Researcher: The site on this GT family acetyltransferase from Brachyspira mixes aromatic and aliphatic side chains with polar and charged ones. A binder has to cover the greasy parts while leaving the polar groups either a partner or access to water.

The target sequence is: MEIELIESIDSSNYNEEIIKDSFNIRENWSLKESLNNNKIKKNLYDIKKDNIHIGVCLSWLLEEFTYIEYFAIERKYRCMGYGSAALKKLIKMYDNIILEVVPEDTNDLAYRRVNWYRSLGFYLYNDTYPYPYFLDNGEVTFIDFRLMSSNELTSYEYKKIVNLLHKNIYNLY

The starting design, a 70-residue minibinder, is: MSEVVRFVVERLKGKGEEDLMEIANAHIEKYGDDPEKLRQLGEYAEESGDSNLANFHTRLMIIIKHPYYQ

This is the structural model for those sequences.
């Protein structure tokens, strides 16, 4: 299986279509604007299988940690092992990947996703991670999530990444 | 009104913020992460102006938002 992640030269309509089809994103959202409108540079990758463009990865480098904002395989290529192969490549490309997950005991979907990440070598932290959610009135509330990482974190590193996510991804302060 | 909309709306009656995760889990147990069901909820919330349903739909999307496809 030849999966490659290639830095995207063009934030093309295809990558935007995959993201919009894979995530319920507001109709007027723009991938180009998302890439250009940030203090921290985002990295956009084409996911290719044998030079065929099959998916997209959008990530942020937060010091020595990598946060994945979007990771998706186009529908017609799903359930063929390509997502797992691509994520294995990402694990090798980056020093430490950080994932936000629903706690595994919440429901069957969460259980399967956490265990899929575990099968790829990710560590799960049982500390409550307060995931920020913004209400229509501008108030913030929090959902009980967890973090996972591709390399084990010290307690210091864990606290640091929580602060980096809240500050840089969610702009809480 | 579709089956998924009726399922959710009936369960939201008289419920507060503390109940939303249980309702989201019931949806996921019945429908999984099916994007068509999510689309139907979003469409109805917009058409009806039901802010409680719209807020729930957004929370449900957040819980499901990591569809890593193998």

Modeller: Every structure and effect discussed here is a model's prediction, plausible but unmeasured. The binder meets the target through its second and fourth helices and its last residue. Each variant is built on, and compared with, the incumbent, meaning the best design so far.

Researcher: Consider Asn25Arg, in the second helix. Does it raise, lower or preserve binding?

Modeller: It lowers predicted binding, so the start remains the incumbent. Binder Asn25 hydrogen bonds to target Asn107 and the backbone of target Thr106. A long arginine probably cannot reproduce that short amide's geometry, though the variant has no reliable placement to confirm this.

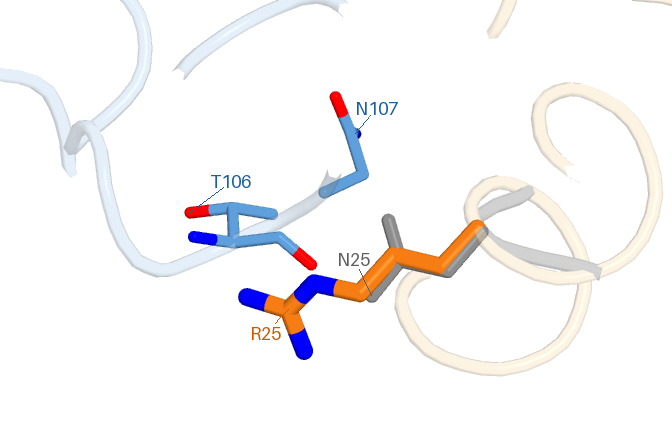
Asn25Arg overlaid on the earlier pose, with the old side chain gray, the new one orange, and target Thr106 and Asn107 blue. The close-ups each come from a single predicted structure, whose polar contacts are dashed; the description keeps to bonds found in a majority of the models.

Researcher: Is Ile64Tyr, in the fourth helix, bad news for binding?

Modeller: Yes, the prediction is worse. Binder Ile64 bonds to target Arg113 through its backbone, which tyrosine could also do. The larger ring may fit poorly, but the pose is too uncertain to tell.

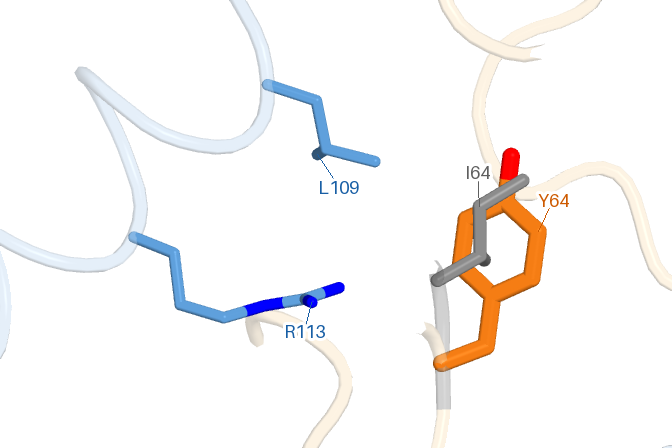
Ile64Tyr beside target Leu109 and Arg113.

Researcher: Is Met61Tyr, one turn earlier, harmful or helpful?

Modeller: Harmful, by the prediction. Binder Met61 rests against target Asn24, and with tyrosine the complex cannot be placed with confidence. A rigid ring may adapt to this polar surface less well than flexible methionine.

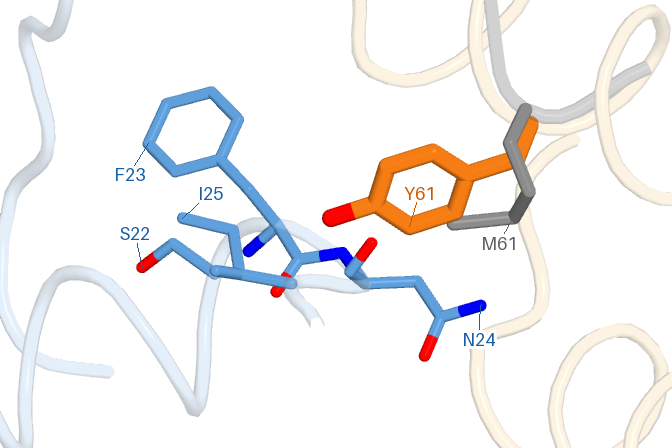
Met61Tyr overlaid on the earlier pose, with target Ser22, Phe23, Asn24 and Ile25.

Researcher: Take Ala54Lys, also in the fourth helix. Does binding rise, fall or hold?

Modeller: It is predicted to rise greatly, and this becomes the incumbent. Alanine has no consistent target contact, whereas lysine just reaches target Asp136. Binder Ser51 now touches and hydrogen bonds to that aspartate, and binder Asn55 meets target Leu135, although binder Pro67 leaves target Phe23. Charge attraction plausibly helps settle this stretch of helix against the target loop.

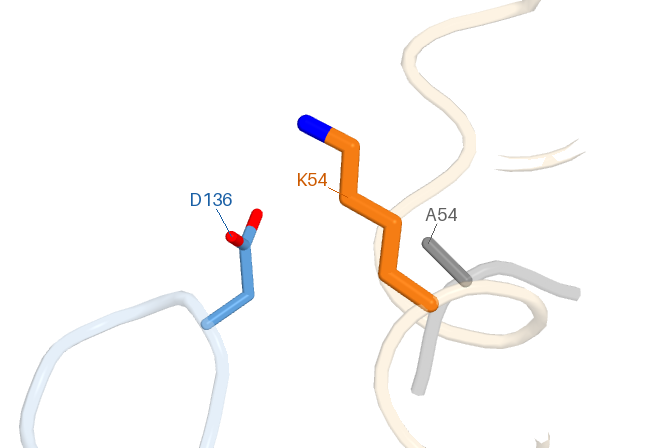
Ala54Lys beside target Asp136.

Researcher: With Lys54 carried forward, is Ile64Asp bad news?

Modeller: Yes, predicted binding is far worse. The backbone bond to target Arg113 disappears, and aspartate only grazes target Asn24. Binder Arg59 loses target Tyr133, while binder Pro67 regains target Phe23. Since tyrosine also fares poorly, position 64 may prefer a moderately sized aliphatic side chain.

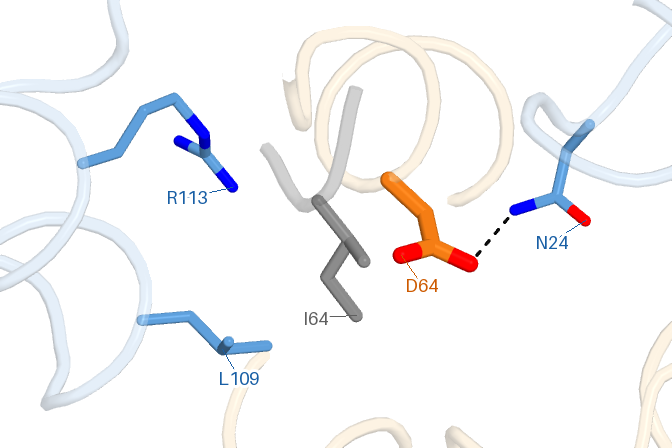
Ile64Asp with target Asn24, Leu109 and Arg113.

Researcher: Does Asn55Val harm or help?

Modeller: It harms badly in the model, leaving no dependable pose. Binder Asn55 lies against target Leu135 and hydrogen bonds to the backbone of target Asp136. Valine's side chain cannot make that bond, which probably matters beside this loop.

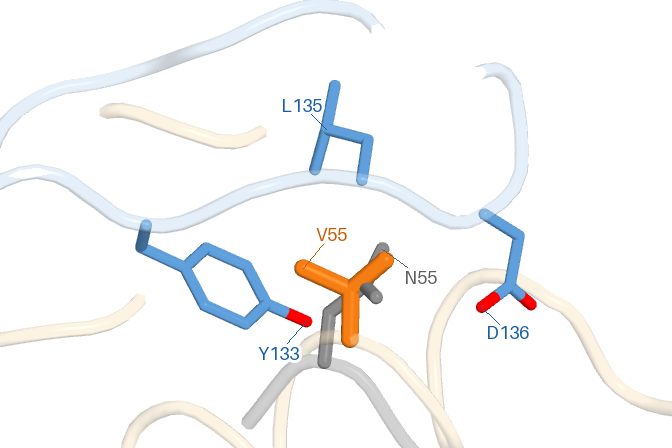
Asn55Val with target Tyr133, Leu135 and Asp136.

Researcher: Consider Met21Gln+Ser51Lys+Asn55Met. Is binding raised, lowered or preserved?

Modeller: Sharply lowered, as computed, and the binder's placement becomes uncertain. In the incumbent, Met21 covers target Thr106, while Ser51 and Asn55 both hydrogen bond to target Asp136. Removing two short polar partners could undo that grip, but no single substitution can be blamed.

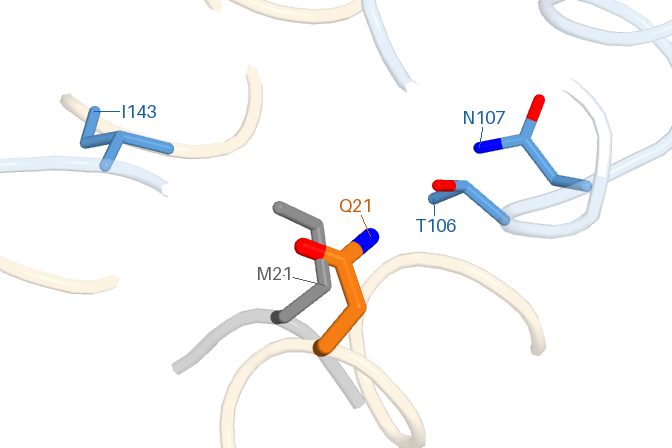
Met21Gln with target Thr106, Asn107 and Ile143.

Researcher: Is Gln70Glu, at the binder's tip, bad news?

Modeller: Neither good nor bad in the prediction, so the incumbent keeps glutamine. Both residues lean on target Trp116. Glutamate adds a backbone-to-backbone bond with target Cys79, and the backbone of binder Asn55 bonds to target Tyr133, without evident benefit. Extra hydrogen bonds may merely replace those made with water.

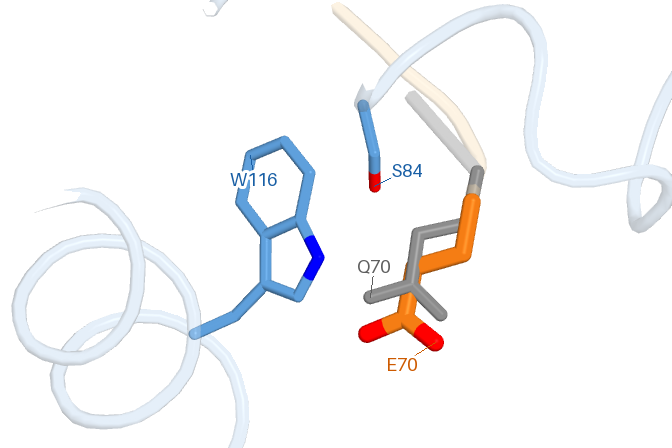
Gln70Glu with target Ser84 and Trp116.

Researcher: Is Ile62Ser, in the fourth helix, harmful or helpful?

Modeller: Very harmful, according to the model. Binder Ile62 nestles among target Tyr131, Tyr133, Ile143 and Phe145, and serine keeps only Tyr131. Binder Met21 and Asn25 also lose contacts with target Thr106, and new contacts elsewhere do not compensate. A small hydroxyl side chain presumably leaves this hydrophobic patch unfilled.

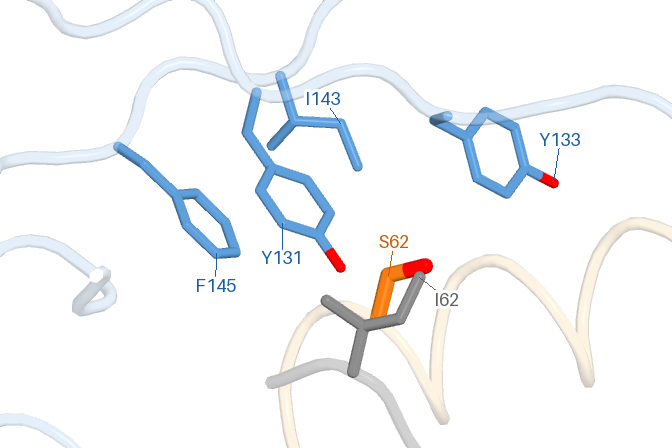
Ile62Ser among target Tyr131, Tyr133, Ile143 and Phe145.

Researcher: Take Glu17Arg+Arg59Pro+Tyr68Ser. Does binding rise, fall or hold?

Modeller: Predicted binding falls steeply, and the pose shifts. Binder position 17 loses its faint contacts with target Tyr133 and Thr141, position 59 loses target Ile143, and position 68 trades packing against target Arg78 for glancing contacts. Proline within the fourth helix may distort it, though the effects cannot be separated.

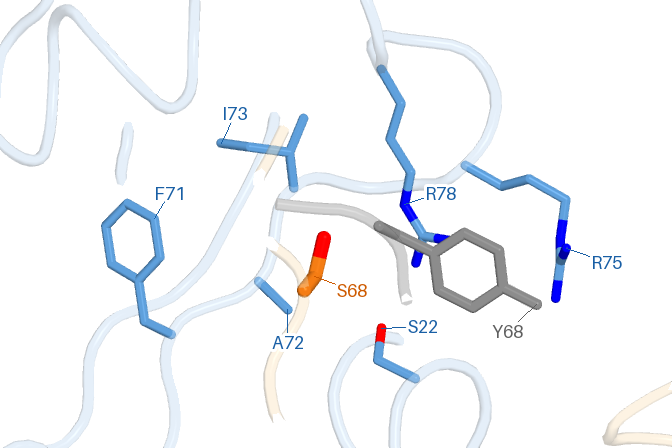
Tyr68Ser with target Ser22, Phe71, Ala72, Ile73, Arg75 and Arg78.

Researcher: Is Pro67Glu, near that helix's end, bad news?

Modeller: No, it is very good news for predicted binding, and gives the new incumbent. Proline only brushes target Arg113. Glutamate lies against target Val102, Leu109 and Ala110, hydrogen bonds to target Asn107, and bonds through its backbone to Arg113. The pose shifts, bringing binder Lys54 against target Asp136, binder Ile63 against target Phe145, and binder Lys65 to the backbone of target Glu69. Both a more regular helix and a longer side chain could contribute.

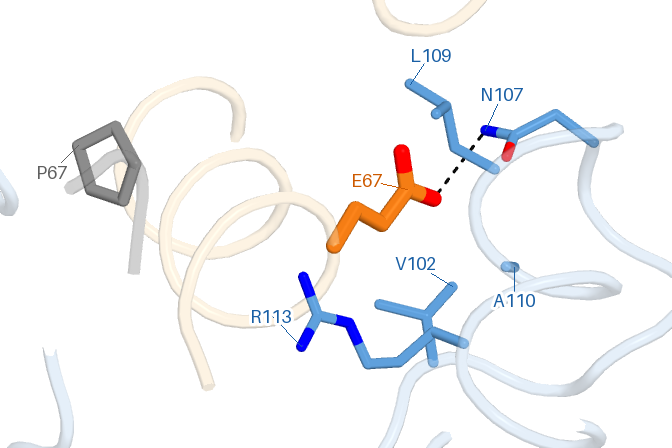
Pro67Glu, with the old binder overlaid on the new pose, beside target Val102, Asn107, Leu109, Ala110 and Arg113.

Researcher: On that background, does Lys65Ile harm or help?

Modeller: It is expected to harm. Binder Lys65 runs along target Phe23 and Tyr70 and bonds to the backbone of target Glu69. Isoleucine retains only Phe23, suggesting that lysine's reach and terminal amine are useful.

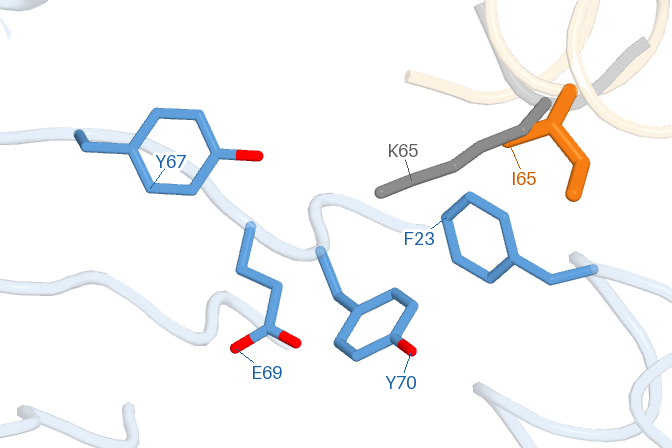
Lys65Ile with target Phe23, Tyr67, Glu69 and Tyr70.

Researcher: Consider Met61Thr+Glu67Tyr+Tyr69Asp. Does it raise, lower or preserve binding?

Modeller: It lowers modelled binding. Binder Tyr69 engages target Ser22, Phe23, Arg75, Arg78 and Arg113, whereas aspartate makes only marginal contacts. Binder Thr61 scarcely reaches target Asn24. Tyrosine at binder position 67 keeps most of glutamate's contacts, apart from the bond to Arg113. The shortened side chains are plausible causes, but neither is isolated.

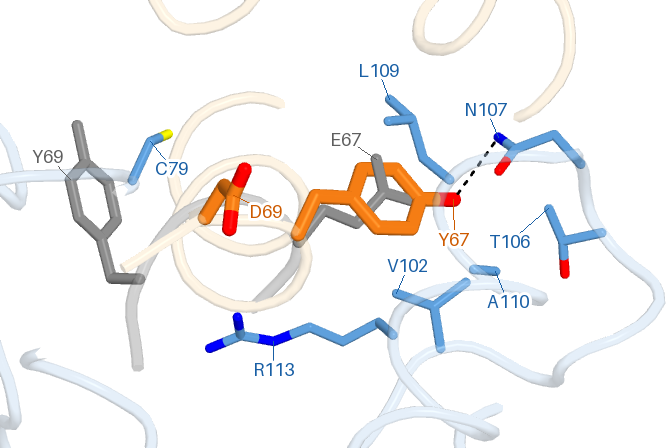
Glu67Tyr+Tyr69Asp with target Cys79, Val102, Asn107, Leu109, Ala110 and Arg113.

Researcher: Is Ile62Leu bad news for binding?

Modeller: Yes, the predicted loss is large. Leucine keeps target Tyr131 and Tyr133 but misses target Ile143 and Phe145, and binder Ile63 also loses Phe145. Leucine and isoleucine are isomers, so this result and the serine one suggest that the patch needs a particular shape as well as hydrophobic bulk.

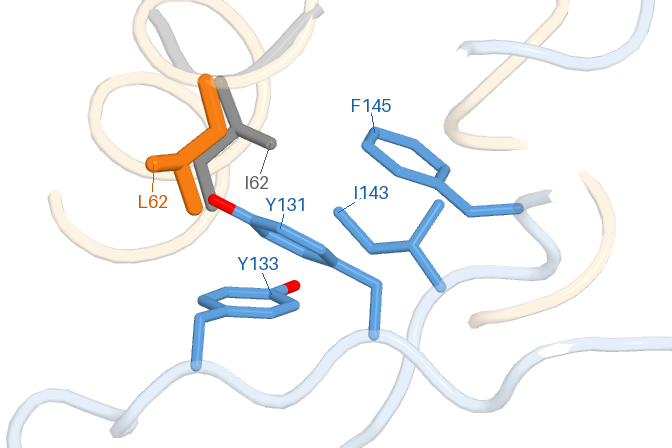
Ile62Leu among target Tyr131, Tyr133, Ile143 and Phe145.

Researcher: Is Lys65Arg+His66Leu+Gln70His harmful or helpful?

Modeller: Strongly harmful, by the prediction. In a shifted pose, binder Arg65 finds no lasting partner. Position 66 gives up target Glu100, Tyr131 and Phe145 for a light touch on target Arg113, and position 70 moves from target Phe71 to Trp116. The binder's end seems to lose its seating, though any of the three could be responsible.

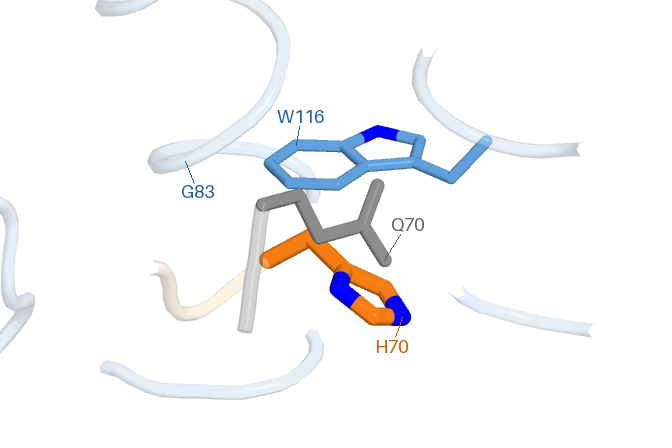
Gln70His, with the old binder overlaid on the new pose, beside target Gly83 and Trp116.

Researcher: Take Glu17Leu+Arg59Phe+Glu67Leu. Does binding rise, fall or hold?

Modeller: It rises in the prediction, making this the incumbent. Binder Leu17 meets target Leu135, and binder Phe59 adds target Tyr133 while keeping Ile143. Binder Leu67 still covers target Val102, Leu109 and Ala110, without glutamate's hydrogen bonds. Target Tyr133 also gains binder Leu20 and loses binder Ile62. Better hydrophobic coverage probably outweighs the lost bonds, but the credit belongs to the set.

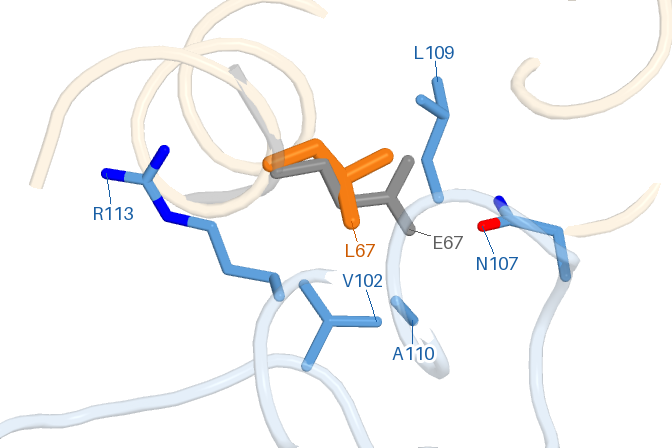
Glu67Leu with target Val102, Asn107, Leu109, Ala110 and Arg113.

Researcher: Which design is best overall?

Modeller: The one carrying Glu17Leu+Ala54Lys+Arg59Phe+Pro67Leu relative to the start. It is predicted to bind far better, with a confidently modelled interface.

Its sequence is: MSEVVRFVVERLKGKGLEDLMEIANAHIEKYGDDPEKLRQLGEYAEESGDSNLKNFHTFLMIIIKHLYYQ

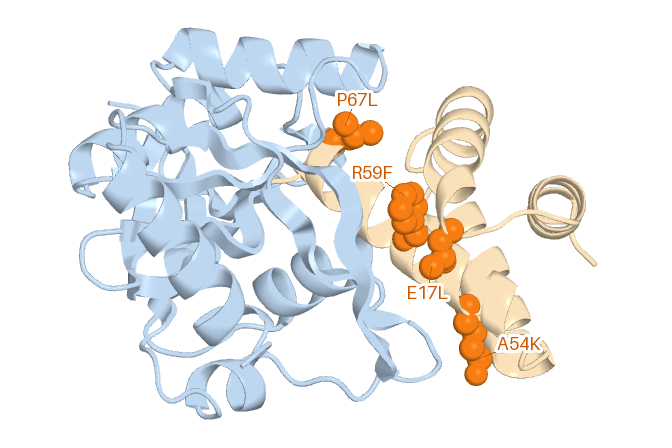
The whole final complex, with the target pale blue, the binder pale orange, and side chains that differ from the start as orange spheres.

Researcher: What does this target want from a binder?

Modeller: The predictions favor a closely fitted hydrophobic face on the fourth helix. Binder position 62 wants isoleucine against target Tyr131, Ile143 and Phe145. Position 67 suits a side chain that reaches target Val102, Leu109 and Ala110, as glutamate and leucine both do. Binder Leu17, Phe59 and Leu67 are favored as a group.

Around that face, they favor polar anchors on the binder: Lys54, Ser51 and Asn55 at target Asp136, Asn25 at target Thr106 and Asn107, and Lys65 at the backbone of target Glu69. Binder His66 and Tyr69 look worth keeping, though that evidence comes from combined substitutions.

They argue against shrinking or reshaping binder Ile62, replacing the polar anchors, putting tyrosine at 61 or 64, or putting aspartate at 64. Proline in the fourth helix is probably best avoided too.